Target, a phospholipase from Pseudomonadota: MTSQDYFAKMHVLPEREGTAPRMTPANPQEQLEQFPEDWQLIVELATYAFSLANVVEKPTQIAPDGSRALHLTESVSANSEAFLIEREFAHIHNPPIGSMHATLPEPYRSLALKKGWVLRHPFAVRGIGPRAAVFIFAPRNQQELQWAKLLLEISHAWANGTIKEA

Starting binder, an 84-residue minibinder: MSEKEKKLANFERRKKELKSQLKNLVEFLDEQMDDIIEAAKKSDKGEVSKETVKEKIKSLGSDYNEFPKYFKSRLREIERDFKR

Predicted structure:
């Protein structure tokens, strides 16, 4: 899938329904409400995530609470900006939460922000951590799961070197 | 641009990034200490619990433990750039 294909898919991404969930007041960054209606949505998200090319599950280097981390194998030339830290480009927070941190390239990061699906990581905003780091709200239902998968797929495509940042 | 010139330009970019990161870290720590000080004043007035102040201190300690990982990651990027 090309950058143009992803841009077209982001064009049909709807605005996230409802108000933004309440968030923790300090790090760690996490939503406090609007969790998935069924933990099976988180299982399905994780199954999809770990099926992506060159992805291996390794302990997270930065997320608390035993979050499940997506690392890329060394077989792909790395753009260091596409990673949260080292080879970890994303992680999924444990049930019942199911939100994610990931790196997103432009223009997809700005589009997802505008449509209410992500927040920038506070350390990205402050220039302490990776600039592309975002928090992706948990999918509440099956329809929202497709959008969480799309955003993760774009993050993966960038980290895997399939697409470049515009 | 020659390969040597590209490598030097990349090292200069990495240097700028590291300096900016450290500046932003200092500003963050300063702001967090101000927040803790204000919370402590409110606690003395009974407006905020002592537990709230302790939680803010613990949170800053956790943040402080996280920052070296970001710096180490940048140093590993520099090492990889050198070896290429």
């Amino acid at each position: 899938m090309t950058s143009q294909d992803y841009f077209a898919k982001m064009h049909v991404l709807p605005e996230r329904e409802g108000t933004a969930p309440r968030m923790t007041p300090a790090n760690p960054q996490e939503q406090l409400e609007q969790f998935p209606e069924d933990w099976q949505l988180i299982v399905e998200l994780a199954t999809y995530a770990f099926s992506l090319a060159n992805v291996v599950e390794k302990p997270t280097q930065i997320a608390p609470d035993g979050s499940r981390a997506l690392h890329l194998t060394e077989s792909v030339s790395a753009n260091s900006e596409a990673f949260l830290i080292e080879r970890e480009f994303a992680h999924i927070h444990n049930p019942p939460i199911g939100s994610m941190h990931a790196t997103l390239p432009e223009p997809y990061r700005s589009l997802a922000l505008k449509k209410g699906w992500v927040l920038r990581h506070p350390f990205a905003v402050r220039g302490i951590g990776p600039r592309a780091a975002v928090f992706i709200f948990a999918p509440r239902n099956q329809q929202e799961l497709q959008w969480a998968k799309l955003l993760l797929e774009i993050s993966h495509a960038w980290a895997n070197g399939t697409i470049k940042e515009a | 641009m020659s390969e040597k010139e590209k490598k030097l330009a990349n090292f200069e970019r990495r240097k700028k990034e590291l300096k900016s990161q450290l500046k932003n870290l200092v500003e963050f720590l300063d702001e967090q200490m101000d927040d803790i000080i204000e919370a402590a004043k409110k606690s003395d007035k009974g407006e905020v619990s002592k537990e709230t102040v302790k939680e803010k201190i613990k949170s800053l300690g956790s943040d402080y433990n996280e920052f070296p990982k970001y710096f180490k990651s940048r140093l590993r990027e520099i090492e990889r750039d050198f070896k290429r």

The site comprised the target's helical residues Phe123 and Arg126, the adjoining loop through Ile128 and Pro130, and loops bearing Gln61, Ser80 and Glu86. The binder's first helix lay along target Arg126 and Ile128, while its second ran from target Phe123 toward Glu86. All structures and binding changes described here were computational predictions, not experimental observations. Each mutant was made from the best design so far, called the parent.

## Mutant 1: K72L

Our model estimated that K72L left binding essentially unchanged. Neither lysine nor leucine at this second-helix position kept a steady contact with the target, which probably explained the indifference. The edit was not kept.

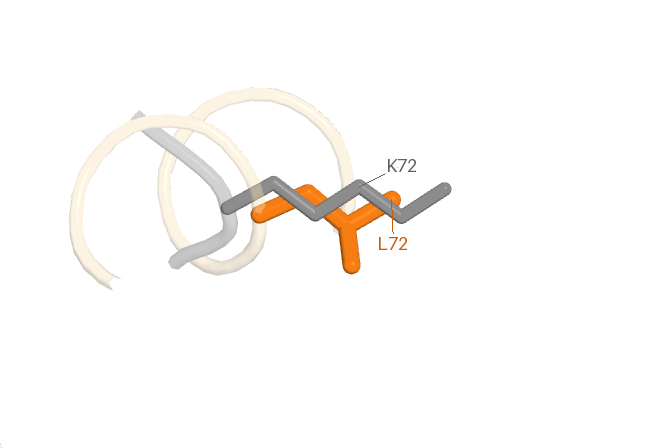
K72L, with the old side chain gray and the new one orange; target residues, blue in other close-ups, were too distant to draw. The close-ups each come from a single predicted structure, whose polar contacts are dashed; the description keeps to bonds found in a majority of the models.

## Mutant 2: L25Y, E66H, Y70F, R76K

With L25Y, E66H, Y70F and R76K, the binder was expected to bind much as before. Binder Tyr25 settled against target Ile128, and His66 reached target Ile62. Phe70 preserved the packing against target Gly129 and Pro130, suggesting that the tyrosine hydroxyl was dispensable, and Lys76 kept the salt bridge to target Glu86. Gains and losses could have cancelled, however. The parent stayed.

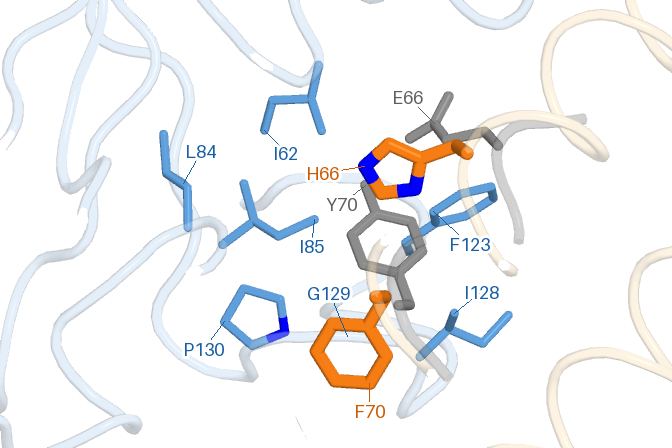
Y70F and E66H, with target Ile62, Phe123, Gly129 and Pro130.

## Mutant 3: N24Y, E27D, K69T, R76K

The variant carrying N24Y, E27D, K69T and R76K showed far weaker predicted binding than the parent. Binder Asn24 and Lys69 had hydrogen-bonded to the backbone of target Arg126 and Gln61, respectively. Losing those bonds may have mattered, but the mutant could not be placed reliably on the target, so no single edit could be blamed. All four were dropped.

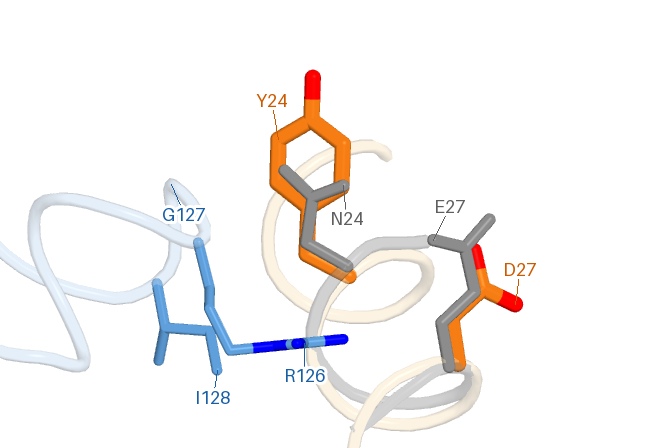
N24Y and E27D, with target Arg126, Gly127 and Ile128.

## Mutant 4: Y70T

The binder with Y70T fell far short of the parent in computed binding. Its Tyr70 ring had rested on target Gly129 and Pro130, whereas threonine only grazed target Ile85 and Ile128. Glycine and proline offer a good surface for an aromatic ring, and threonine was probably too short to cover it. Tyrosine was retained.

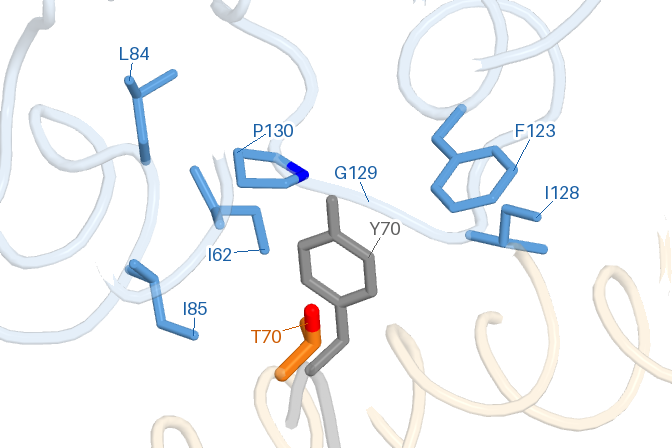
Y70T, with target Ile85, Ile128, Gly129 and Pro130.

## Mutant 5: E31Q

For E31Q, the predicted verdict was an impaired binder. Binder Glu31 had formed a salt bridge with target Arg126, which glutamine hardly reached. Since the two side chains are similar in size, the negative charge was probably what counted. The edit was discarded.

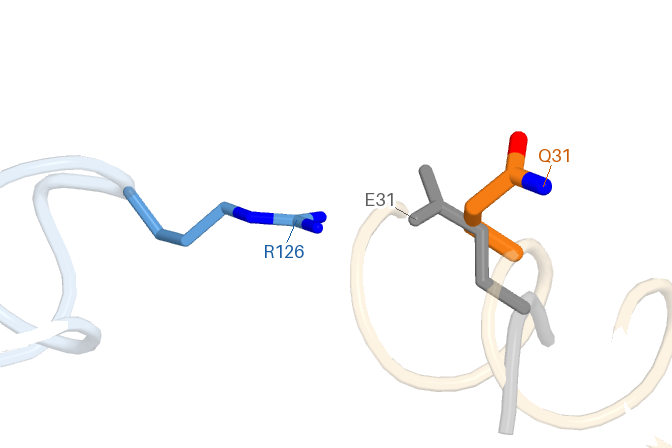
E31Q, with target Arg126.

## Mutant 6: Y70A

Our model estimated that Y70A greatly diminished binding. Alanine gave up the packing against target Gly129 and Pro130 and merely brushed target Ile85. Together with the threonine result and the apparent tolerance of phenylalanine, this pointed to a need for a ring at binder position 70. The parent stood.

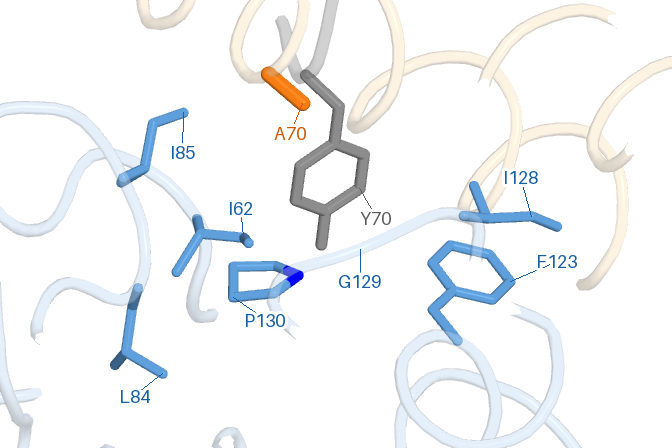
Y70A, with target Ile85, Gly129 and Pro130.

## Mutant 7: E66F

With E66F, the binder was predicted to hold the target more tightly. Binder Glu66 had lain against target Phe123; phenylalanine kept that contact and added target Ile62. A nonpolar ring presumably suited these hydrophobic neighbours better than a carboxylate, which is costly to remove from water. On the first helix, Asn24 also gained a hydrogen bond to the backbone of target Gly127. This mutant became the parent.

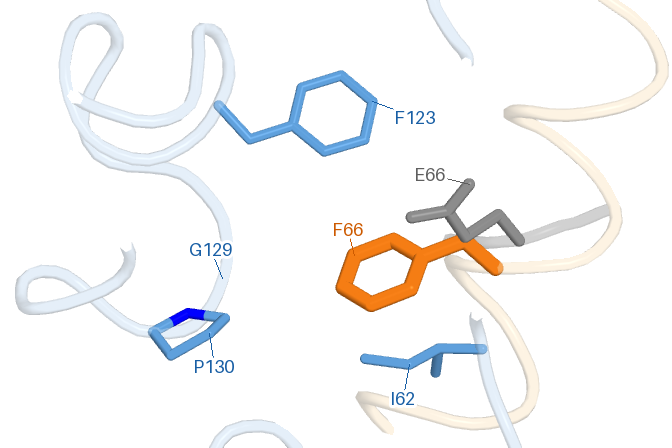
E66F, with target Ile62, Phe123, Gly129 and Pro130.

## Mutant 8: F28K

The F28K variant showed weaker modelled binding than the new parent. Lysine still lay against target Phe123, Arg126 and Ile128, as binder Phe28 had. The likely trouble was chemical: a flexible, positively charged chain replaced a ring beside two hydrophobic residues and an arginine. Phenylalanine stayed.

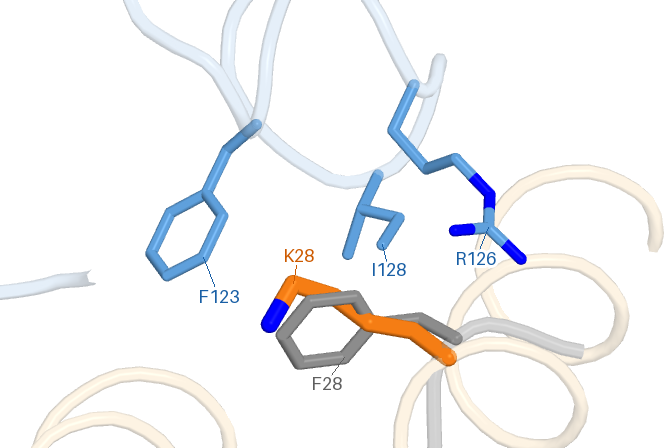
F28K, with target Phe123, Arg126 and Ile128.

## Mutant 9: L25V, F28E, S59Y, E77S

The binder with L25V, F28E, S59Y and E77S roughly matched the parent in predicted binding. Its Glu28 lost the packing against target Phe123 and Ile128 but formed a salt bridge with target Arg126, while Val25 met target Ile128. Binder positions 59 and 77 lost hydrogen bonds to target Asn27 and Ser80, respectively. New salt bridges, including one from binder Asp63 to target Arg126, may have offset the losses. None of the edits was kept.

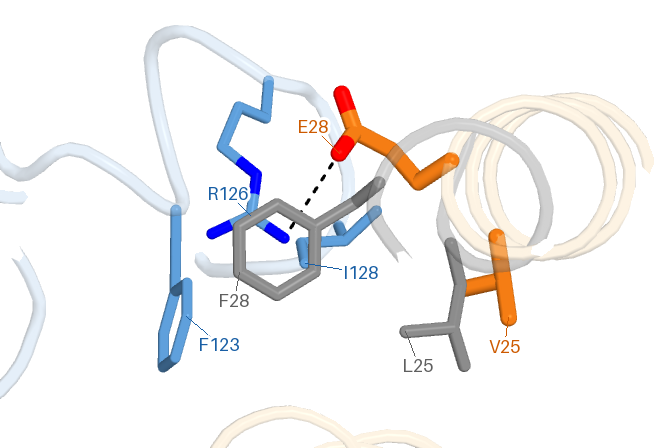
F28E and L25V, with target Phe123, Arg126 and Ile128.

## Mutant 10: N24W

For N24W, the computed verdict was weaker binding. Binder Asn24 had hydrogen-bonded to the backbone of target Arg126 and Gly127 and leaned on Ile128; tryptophan only skimmed all three. A small amide apparently fitted this stretch of backbone better than a bulky ring. The edit was set aside.

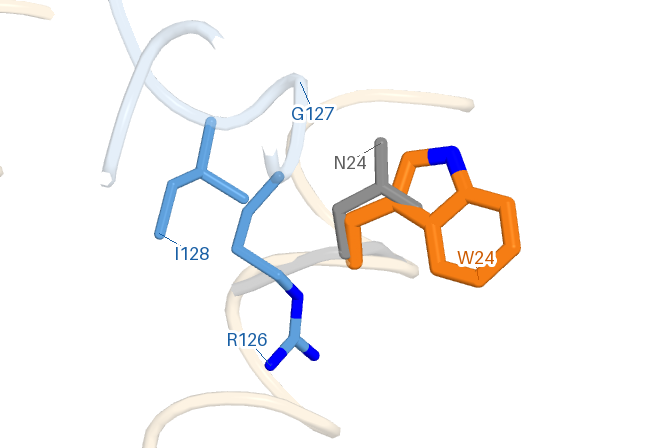
N24W, with target Arg126, Gly127 and Ile128.

## Mutant 11: F28N

Our model estimated that F28N diminished binding. Asparagine hydrogen-bonded to the backbone of target Arg126, but binder Asn24 lost its own bond there, and position 28 no longer covered target Phe123 or Ile128. Unlike glutamate, asparagine brought no charge that might repay the lost packing. The parent was unchanged.

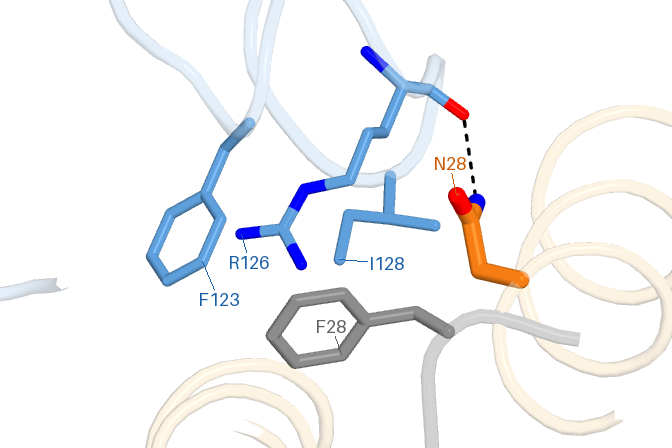
F28N, with target Phe123, Arg126 and Ile128.

## Mutant 12: R14T, F28W, S59T, S73F

With R14T, F28W, S59T and S73F, the binder was expected to bind more strongly. Its Trp28 laid a larger ring over target Phe123, Arg126 and Ile128, and Phe73 added target Ser80 to the Ile85 and Glu86 contacts that serine had made. Binder Thr14 had no lasting contact, and Thr59 lost a hydrogen bond to the backbone of target Asn27. The aromatic edits were plausible contributors, though neither was tested alone. All four were carried forward.

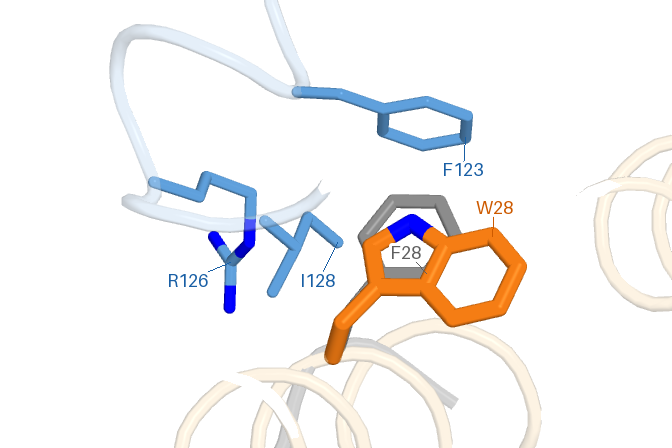
F28W, with target Phe123, Arg126 and Ile128.

## Mutant 13: F66R

The F66R variant showed weaker predicted binding than its parent. Binder Phe66 had contacted target Ile62, Ile85 and Pro130. Arginine hydrogen-bonded to the backbone of target Ile62 and met Phe123, but lost Ile85 and Pro130. This patch seemed to prefer a hydrophobic ring to either charge, and phenylalanine was retained.

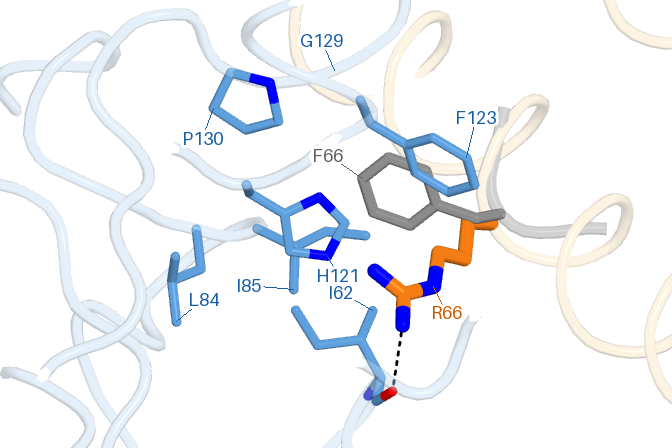
F66R, with target Ile62, Ile85, Phe123 and Pro130.

## Mutant 14: Q21E, F67V, K69H, R80K

The binder with Q21E, F67V, K69H and R80K underperformed the parent by a wide margin in modelled binding. Its Glu21 lost glutamine's hydrogen bond to the backbone of target Gly129, Val67 no longer reached target Phe123 or Ile128, and Lys80 lost a salt bridge to target Glu74. Binder position 69 remained peripheral. Shrinking Phe67 was a reasonable suspect, but its effect could not be separated from the others. The set was rejected.

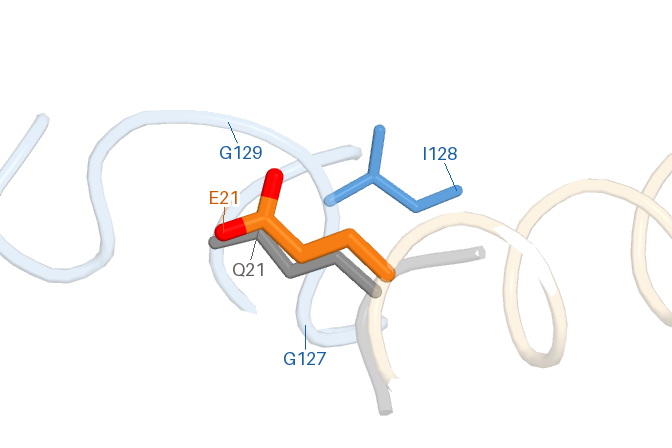
Q21E, with target Gly127, Ile128 and Gly129.

## Mutant 15: F73L

For F73L, the predicted verdict was a severely impaired binder. Leucine still touched target Ile85 and Glu86 but lost Ser80, and binder Arg80 lost its salt bridge to target Glu74. The ring's reach and flat face may have mattered, although these modest contact changes did not fully explain so large a drop. Phe73 stayed.

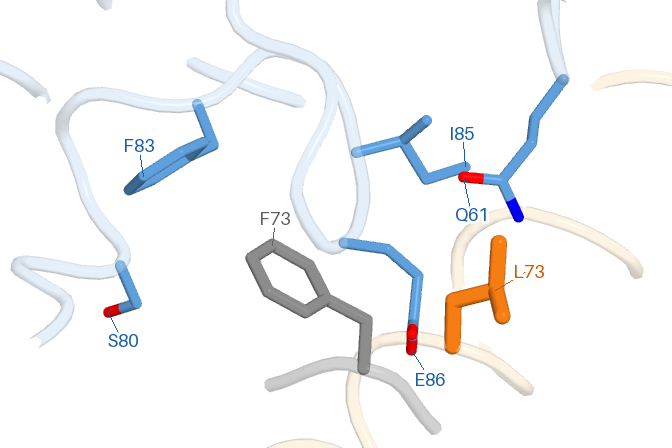
F73L, with target Ser80, Phe83, Ile85 and Glu86.

## Mutant 16: Q21T

Our model estimated that Q21T boosted binding. Threonine stayed against target Ile128 but gave up the hydrogen bond to target Gly129. Elsewhere, binder Glu27 gained a salt bridge with target Arg126 and Lys69 bonded to the backbone of target Gln61, while binder Asn24 lost some contacts. The shorter side chain may have let the helices settle differently, making the benefit indirect. This mutant became the parent.

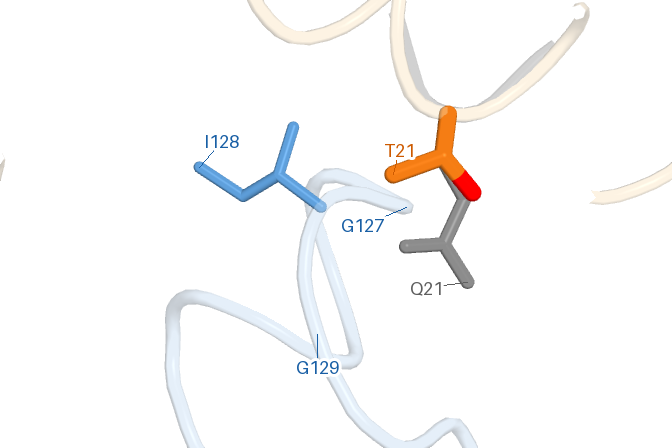
Q21T, with target Gly127, Ile128 and Gly129.

## Mutant 17: E77D

With E77D, the binder was expected to bind about as before. Aspartate kept the charge and the contact with target Ser80, adding a hydrogen bond. Such a bond may gain little when it must compete with water. The edit was not adopted.

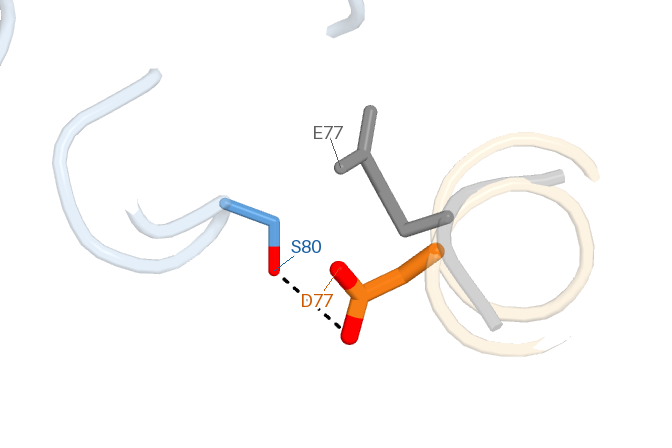
E77D, with target Ser80.

## Mutant 18: R84N

The R84N variant showed computed binding on par with the parent. This was the binder's C-terminal residue, where neither side chain engaged the target consistently, which likely explained the result. Arginine was retained.

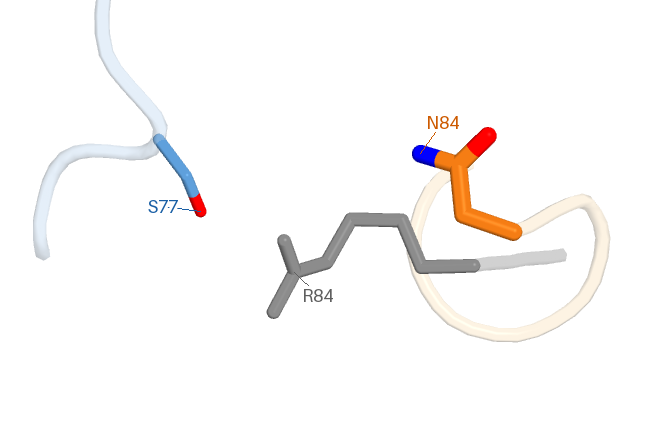
R84N, with target Ser77.

## The final design and the target's preferences

The best design was mutant 16, which carried R14T, Q21T, F28W, S59T, E66F and S73F. It was predicted to bind far better than the starting binder, and its interface was modelled with confidence.

Final binder: MSEKEKKLANFERTKKELKSTLKNLVEWLDEQMDDIIEAAKKSDKGEVSKETVKEKIKTLGSDYNFFPKYFKFRLREIERDFKR

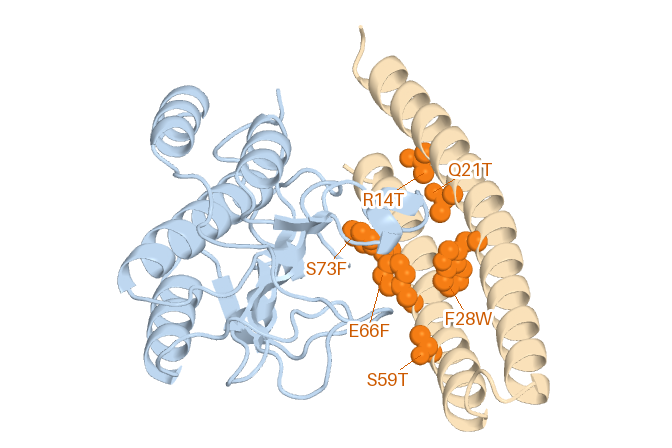
The final complex, with the target pale blue, the binder pale orange and the side chains that differ from the start as orange spheres.

The predictions favored an aromatic core on the binder. Phe66 covered target Ile62 and Phe123, Tyr70 lay over target Gly129 and Pro130, and Phe73 spanned target Ser80, Ile85 and Glu86. Single edits supported a ring at each of these positions and at binder position 28, beside target Phe123, Arg126 and Ile128. The case for keeping Phe67, and for tryptophan over phenylalanine at 28, rested only on combined edits.

Around that core, the predictions favored an acidic residue at binder position 31 to pair with target Arg126, asparagine at 24 to meet the target backbone, and threonine over glutamine at 21. They disfavored small side chains at 70, leucine at 73, either charge at 66, bulk at 24, and lysine or asparagine at 28, where glutamate was tolerated alongside other edits. The substitutions tried at binder positions 72, 77 and 84 made little predicted difference.